Designing a minibinder against a polyhydroxyalkanoic acid synthase

The starting design was a helical minibinder of 93 residues that found no dependable position on its target, polyhydroxyalkanoic acid synthase from Hyphomicrobium. All structures and outcomes here came from computation, and none was measured by experiment.

Target sequence: MAAPLIVSIPHTLSREEAVRRLREGMHNLPQSNLVAVDPQPWSGDRMAFTVRALGQSVPGSLEVLDQAVRIEVMLPGLLQKLWEPLKTVLLGRTKALLEKK

Starting design: SYIEDLRFIKSDLETILDVLENGDESERREDVRDARGMLRAMRRYLRRNAGAAREAEREGGGSEESASSLLKKIRSLFDRVDDKIEEILAAAS

Modelled complex:
């Protein structure tokens, strides 16, 4: 049974700048057979996406708020038990995109 | 990086093996199906990125666990997972 995983990543940018960085970061994601991200067009400050990982399709959504980015993914069965390493990588990469240079 | 991907694969294989060995019997058929797909995807990745293994060895593998060491552990884990899947399928026939 699929269950939602929700994470909130704080940021100190304007909402508009956070959206710009995430939009740009999605274009720069490495493509591989191990993990691929298929983003849908942005609808305002929200974007639906699908992550294809380890032969599985994981639907999710991303919302940019004034002080945080909220990410929700629906993890099926076995992936729920594998999520912690993926979560660490995603959080790190997202935080890097949102940090001021 | 390729090294981080290998650590990810190794960690995921360890978790998959644990699930197949200790998981709920009611989920066993789905877990086997998911595991087989995941192993296929992992093998495909490793095949397509064999050149990156050589580069990773050259740049940084000597001071920490090398790509060669991780790949050896990964191959062993593949065998163990395959063995467990075969055992589960044989018991179900």
């Amino acid at each position: 049974m699929a269950a939602p995983l929700i994470v909130s990543i704080p940021h100190t940018l304007s909402r508009e700048e956070a959206v710009r960085r995430l939009r740009e970061g999605m274009h720069n994601l490495p493509q591989s057979n191990l993990v691929a991200v298929d983003p849908q067009p942005w609808s305002g400050d929200r974007m639906a996406f699908t992550v294809r990982a380890l032969g599985q399709s994981v639907p999710g959504s991303l919302e940019v708020l004034d002080q945080a980015v909220r990410i929700e993914v629906m993890l099926p069965g076995l992936l729920q038990k594998l999520w912690e390493p993926l979560k660490t990588v995603l959080l790190g990469r997202t935080k890097a995109l949102l940090e001021k240079k | 990086s390729y090294i981080e991907d290998l650590r990810f694969i190794k960690s995921d294989l360890e978790t998959i093996l644990d699930v197949l060995e200790n998981g709920d019997e009611s989920e066993r058929r789905e877990d086997v199906r998911d595991a087989r797909g995941m192993l296929r995807a992992m093998r495909r990745y490793l095949r397509r990125n064999a050149g990156a293994a050589r580069e990773a060895e050259r740049e940084g593998g000597g001071s920490e666990e090398s790509a060669s060491s991780l790949l050896k552990k990964i191959r062993s884990l593949f065998d163990r997972v395959d063995d467990k899947i075969e055992e589960i399928l044989a018991a179900a026939s």

Each new design was made from the best one so far, called the working design, and compared with it. Mutations always refer to the binder.

The first design was D12L+A41V, in helices 1 and 2 respectively. Without a reliable starting pose, neither old residue had contacts that could be assigned. The pair greatly improved predicted binding and became the working design. L12 now packed against target L54, L82 and P85, and V41 against target L54. Trading a charge for leucine and enlarging an alanine probably gave the binder a nonpolar face to match this patch, though the mutations were not tested separately.

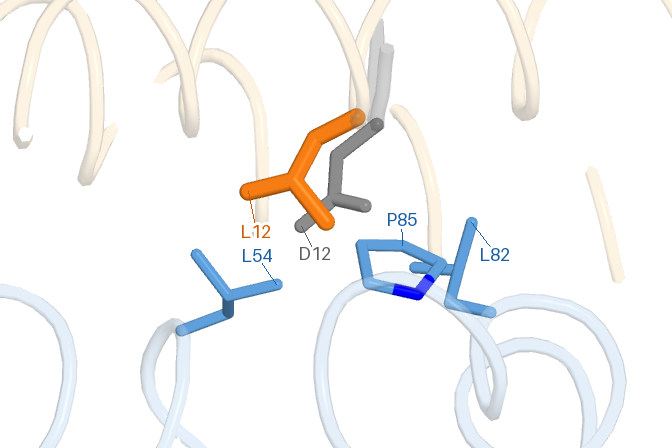
D12L with target L54, L82 and P85, with the old side chain in gray, the new one in orange and target residues in blue. Only one of the repeated predictions is pictured each time, with dashes for its possible hydrogen bonds; a bond that most other predictions lack is treated as absent in the text.

M38F changed a helix 2 methionine that lay against target L54, L78, L79 and L82. In the prediction, this variant bound better, and it was carried forward. F38 kept those contacts and also reached target Q56. A broad, rigid ring may have filled the space among the leucines better than a flexible chain.

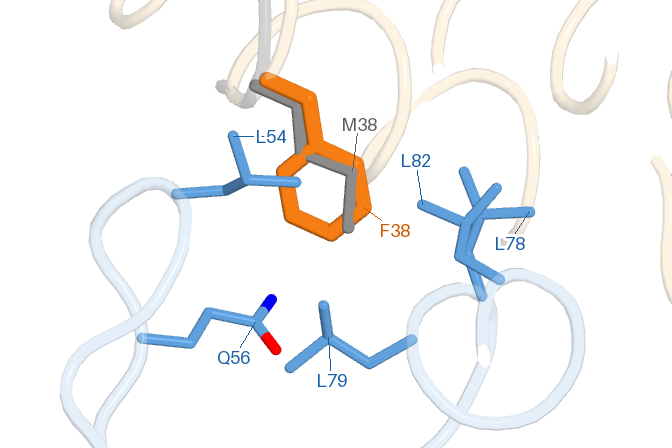
M38F with target L54, Q56, L78, L79 and L82.

E27V replaced a helix 2 glutamate that formed a salt bridge with target K81. The computed result was a loss of binding, and the mutation was dropped. V27 made no lasting contact with the target. Valine may have been too short to stay near the lysine, and its branched side chain also tends to suit helices poorly.

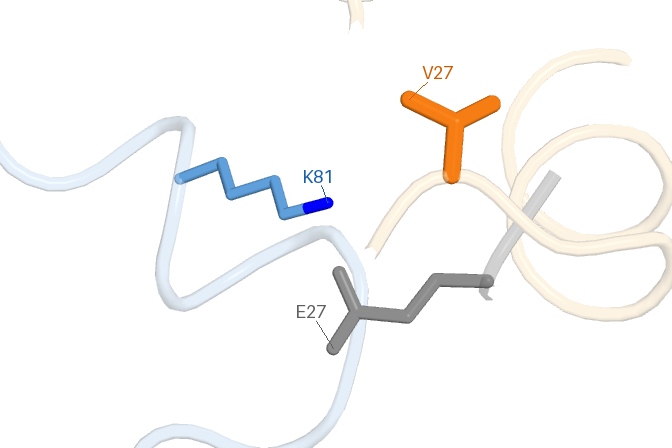
E27V with target K81.

S11A altered a helix 1 serine that only grazed target P85. It did not move predicted binding, so the serine stayed. Alanine grazed the same proline, suggesting that the hydroxyl had contributed little.

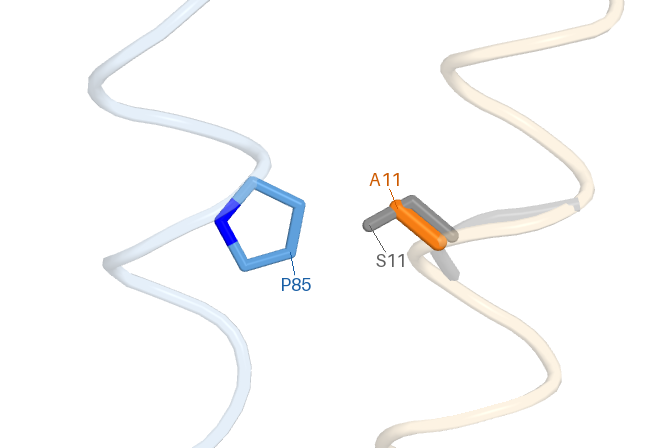
S11A with target P85.

Y45F removed the hydroxyl from a helix 2 tyrosine resting on target L34. Modelled binding was about the same, and the tyrosine was kept. F45 also rested on L34, so the ring seemed sufficient for this contact.

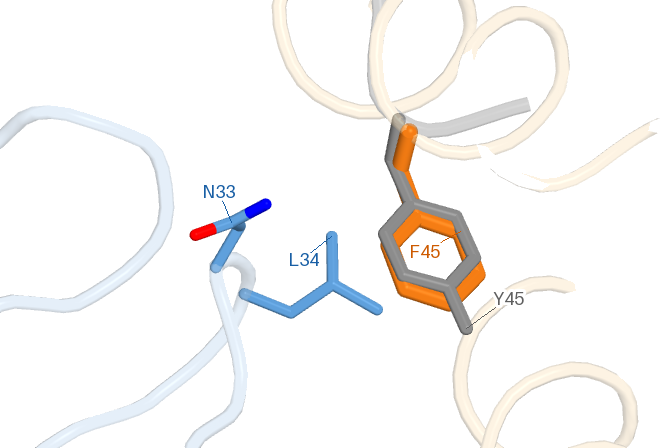
Y45F with target N33 and L34.

F8N+F38L changed two phenylalanines at once. F8, in helix 1, had packed against target L34, V35, P85, L86 and V89, and F38 against target L54, Q56, L78, L79 and L82. The prediction was a large loss, and the pair was discarded. The binder no longer settled into a reliable pose. A polar residue at position 8 and a smaller one at 38 probably removed too much nonpolar packing, but the damage could not be divided between them.

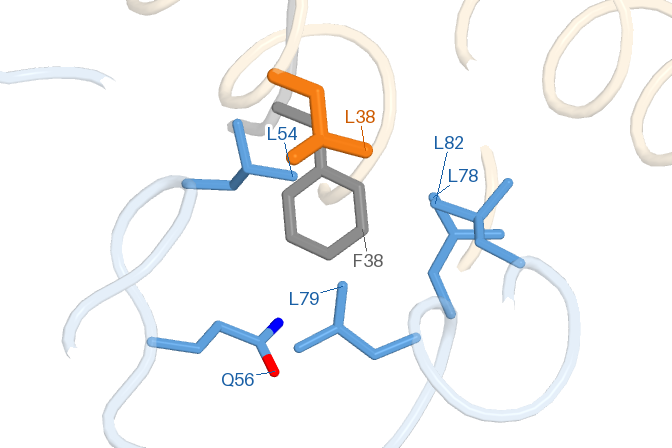
F38L with target L54, Q56, L78, L79 and L82.

F8M changed only the helix 1 ring, with its contacts to target L34, V35, P85, L86 and V89. It left expected binding much as it was and was not adopted. M8 held on to L34, V35 and V89 but lost P85 and L86. Meanwhile binder L12 picked up target L86, and binder M42 picked up target L54, which may have compensated.

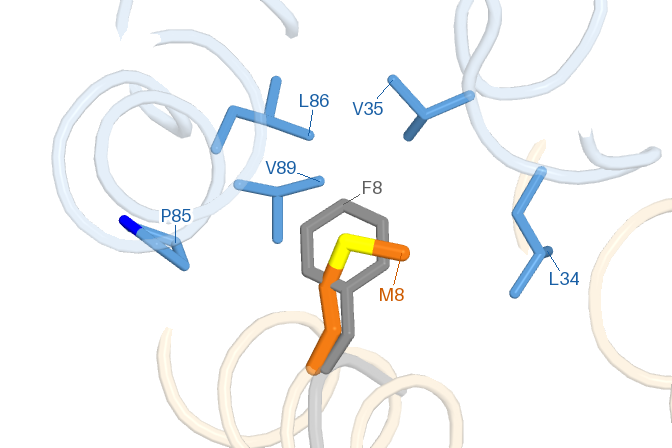
F8M with target L34, V35, P85, L86 and V89.

E55A replaced a helix 2 glutamate that had no consistent contact with the target. Predicted binding was essentially unchanged, and the working design stood. Alanine made no steady contact either, as expected for a position outside the interface.

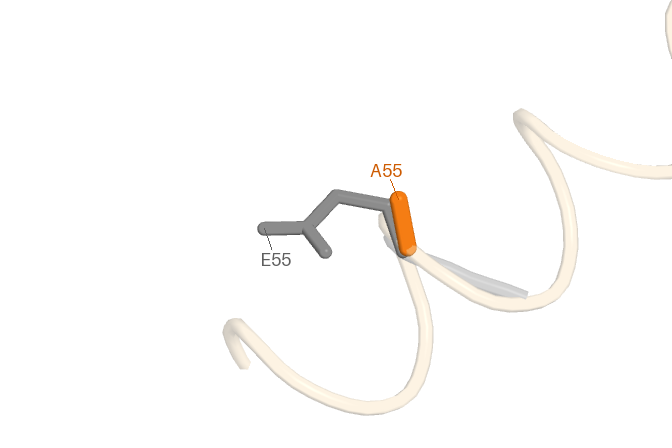
E55A, with no target residue near enough to draw.

L12F enlarged the helix 1 leucine that sat against target L54, L82 and P85. The computed outcome was a large loss of binding, so leucine remained. F12 kept those neighbours and added target L79. Elsewhere, binder F8 gained target L54 but lost L86, and binder D31 gained target L78. The contacts alone did not explain so large a loss, though the ring may have crowded a space that fitted leucine. More contacts did not mean a better fit.

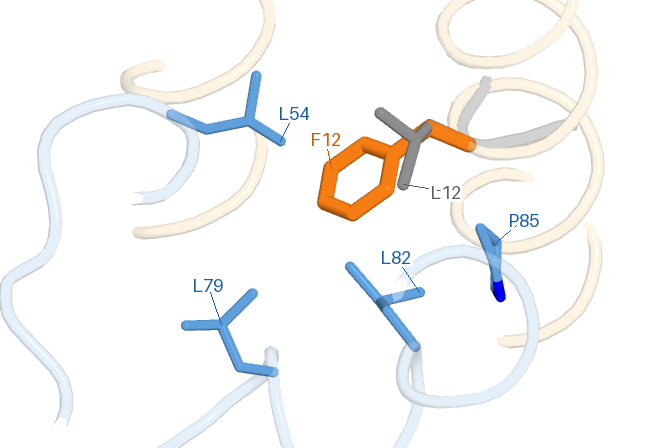
L12F with target L54, L79, L82 and P85.

D34E lengthened a helix 2 aspartate that packed against target L78 and hydrogen bonded to its backbone. This made no real difference to predicted binding and was not kept. Glutamate preserved both interactions, so the position apparently had room for either acid.

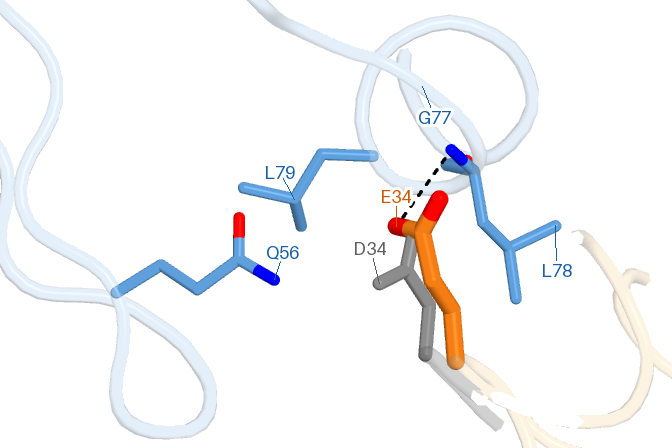
D34E with target Q56, G77, L78 and L79.

E27N put a neutral amide in place of the glutamate paired with target K81. The variant was modelled to bind about as well, and E27 stayed. N27 only brushed the lysine. The salt bridge therefore seemed dispensable, and its removal alone was unlikely to explain the valine result.

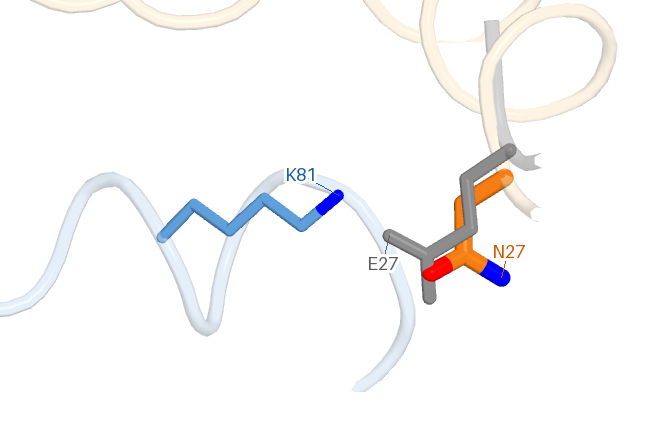
E27N with target K81.

E27Q removed the same charge opposite target K81 while preserving the length of the side chain. The computed verdict was no change, and it was set aside. Q27 made only slight contact with K81. Binder D31, which also formed a salt bridge with that lysine in the best model, may have made a second acid unnecessary.

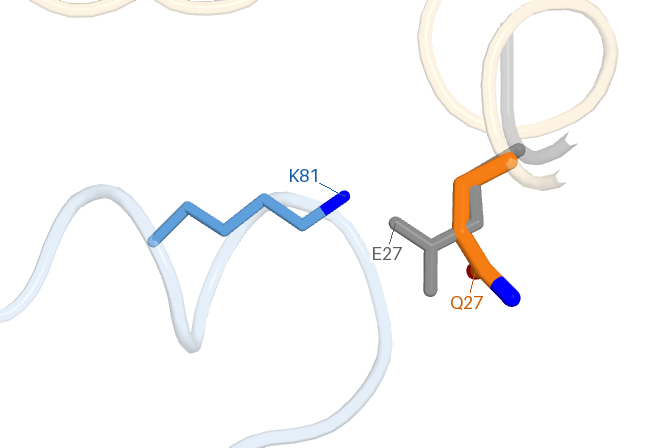
E27Q with target K81.

D5S changed a helix 1 aspartate that lay against target L34. It improved predicted binding and joined the working design. S5 scarcely touched L34, so the gain did not come from any evident new contact. Removing a charge from beside a nonpolar side chain may have lowered the cost of shedding water there.

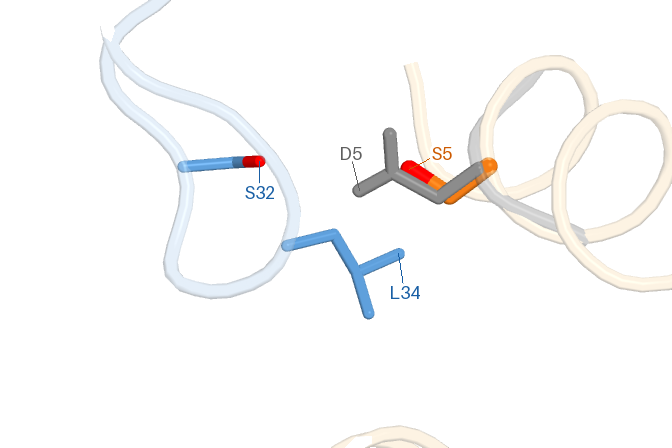
D5S with target S32 and L34.

S69G replaced a helix 3 serine with no steady target contact. Expected binding was about level with that of the working design, which was retained. G69 likewise stayed clear of the target, and any loosening of the helix by glycine did not show in the outcome.

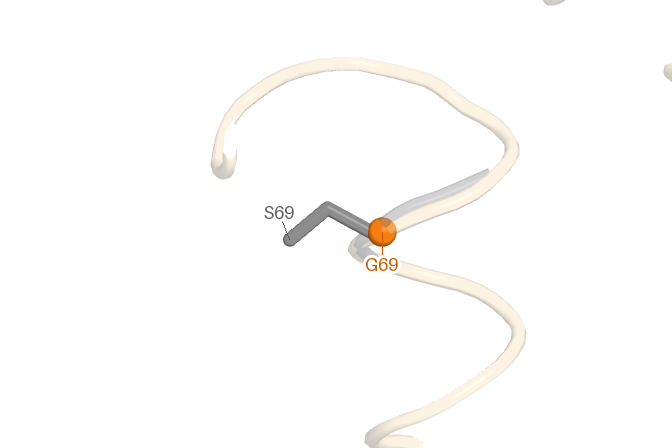
S69G, with no target residue near enough to draw.

G37R+K84A changed positions in helices 2 and 3, neither of which had a lasting contact with the target. The prediction was no appreciable change, and neither mutation was carried forward. R37 just reached target Q56, while A84 made no steady contact. Both probably lay too far from the central packing to matter much.

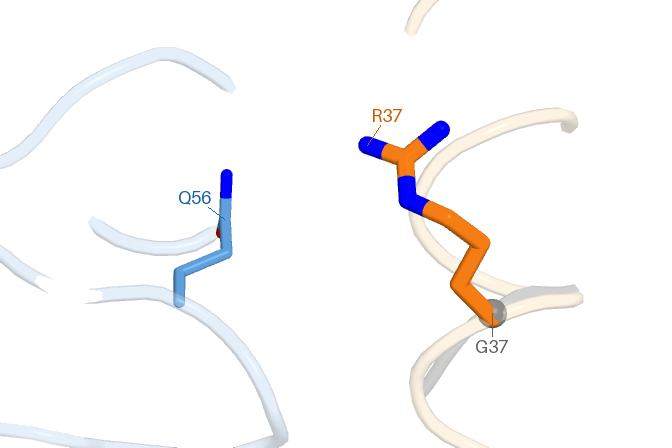
G37R with target Q56.

E27D shortened the acid that paired with target K81. It left computed binding about where it was and was not taken up. D27 still formed the salt bridge, suggesting that the flexible lysine could accommodate either length.

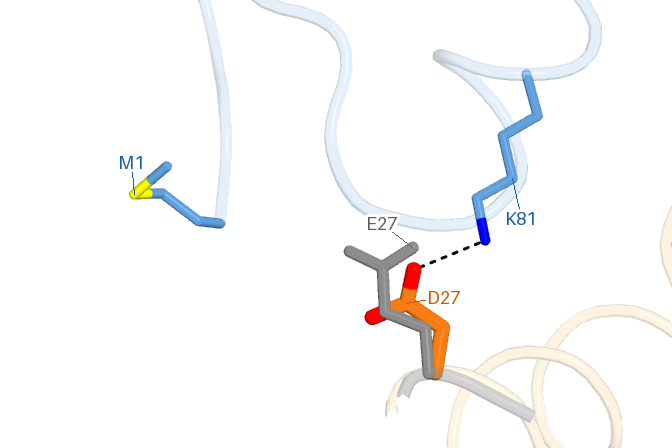
E27D with target M1 and K81.

A35Y put a large ring in place of a helix 2 alanine that lightly touched target L78. Modelled binding was impaired, and the alanine was kept. Y35 only skimmed target K81 and L82. Binder S11 gained packing on target P85, but binder I16 lost target L82, binder V19 lost target L78, and binder D34 lost its hydrogen bond to the L78 backbone. The tyrosine probably acted as a wedge, displacing its neighbours while adding little itself.

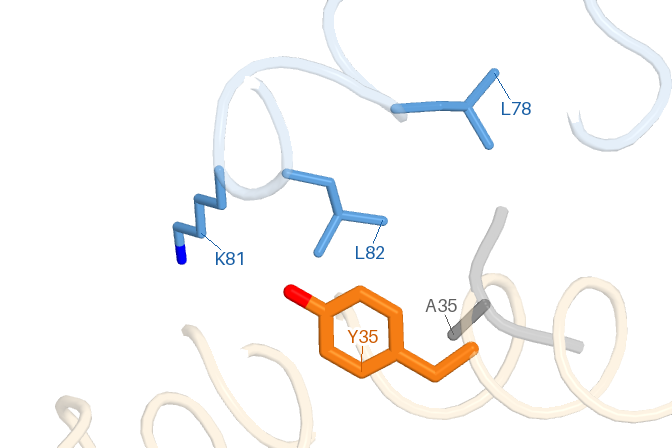
A35Y with target L78, K81 and L82.

E27Y replaced the glutamate bridging to target K81 with an aromatic residue. The predicted effect on binding was negligible, and the working design stood. Y27 made only glancing contact with K81. The position apparently tolerated bulk as well as loss of charge. Valine, the only replacement there predicted to do harm, was also the only one to lose touch with the lysine.

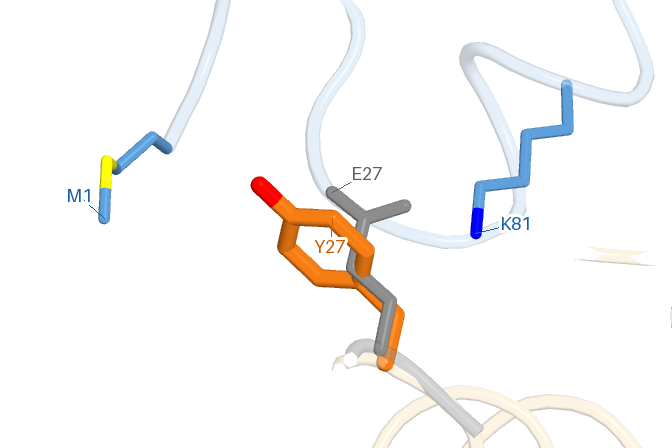
E27Y with target M1 and K81.

The best design overall was D5S+D12L+M38F+A41V. It had a confidently modelled interface and was predicted to bind far better than the starting design.

Final design: SYIESLRFIKSLLETILDVLENGDESERREDVRDARGFLRVMRRYLRRNAGAAREAEREGGGSEESASSLLKKIRSLFDRVDDKIEEILAAAS

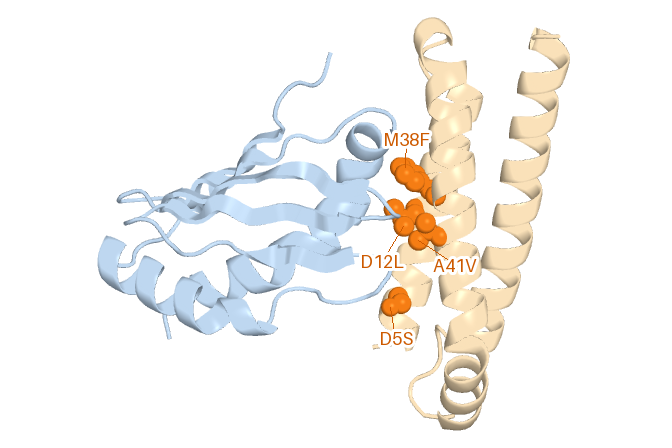
The final complex, with the target in pale blue, the binder in pale orange and the side chains that differ from the start as orange spheres.

The predictions favored a closely fitted nonpolar face, built from binder helices 1 and 2, over the target's leucine-rich patch. At its centre, around target L54, L78, L79 and L82, they preferred leucine to phenylalanine at binder position 12 and phenylalanine to methionine at 38. Binder V41 added packing on target L54, while binder T15, I16 and V19 lay along target L78, K81 and L82. Binder position 8 covered target L34, V35, P85, L86 and V89 with phenylalanine, and methionine did about as well. Binder I9 and an aromatic ring at 45 also rested on target L34, beside which serine was preferred to aspartate at binder position 5.

At the polar edge, either acid at binder position 34 could bond to the backbone of target L78. Binder E27 and D31 paired with target K81, although the charge at 27 was optional. The changes tried at binder positions 11, 37, 55, 69 and 84 made little difference. The predictions argued against bulky rings at binder positions 12 and 35, valine at 27, and giving up the rings at 8 and 38 together for asparagine and leucine.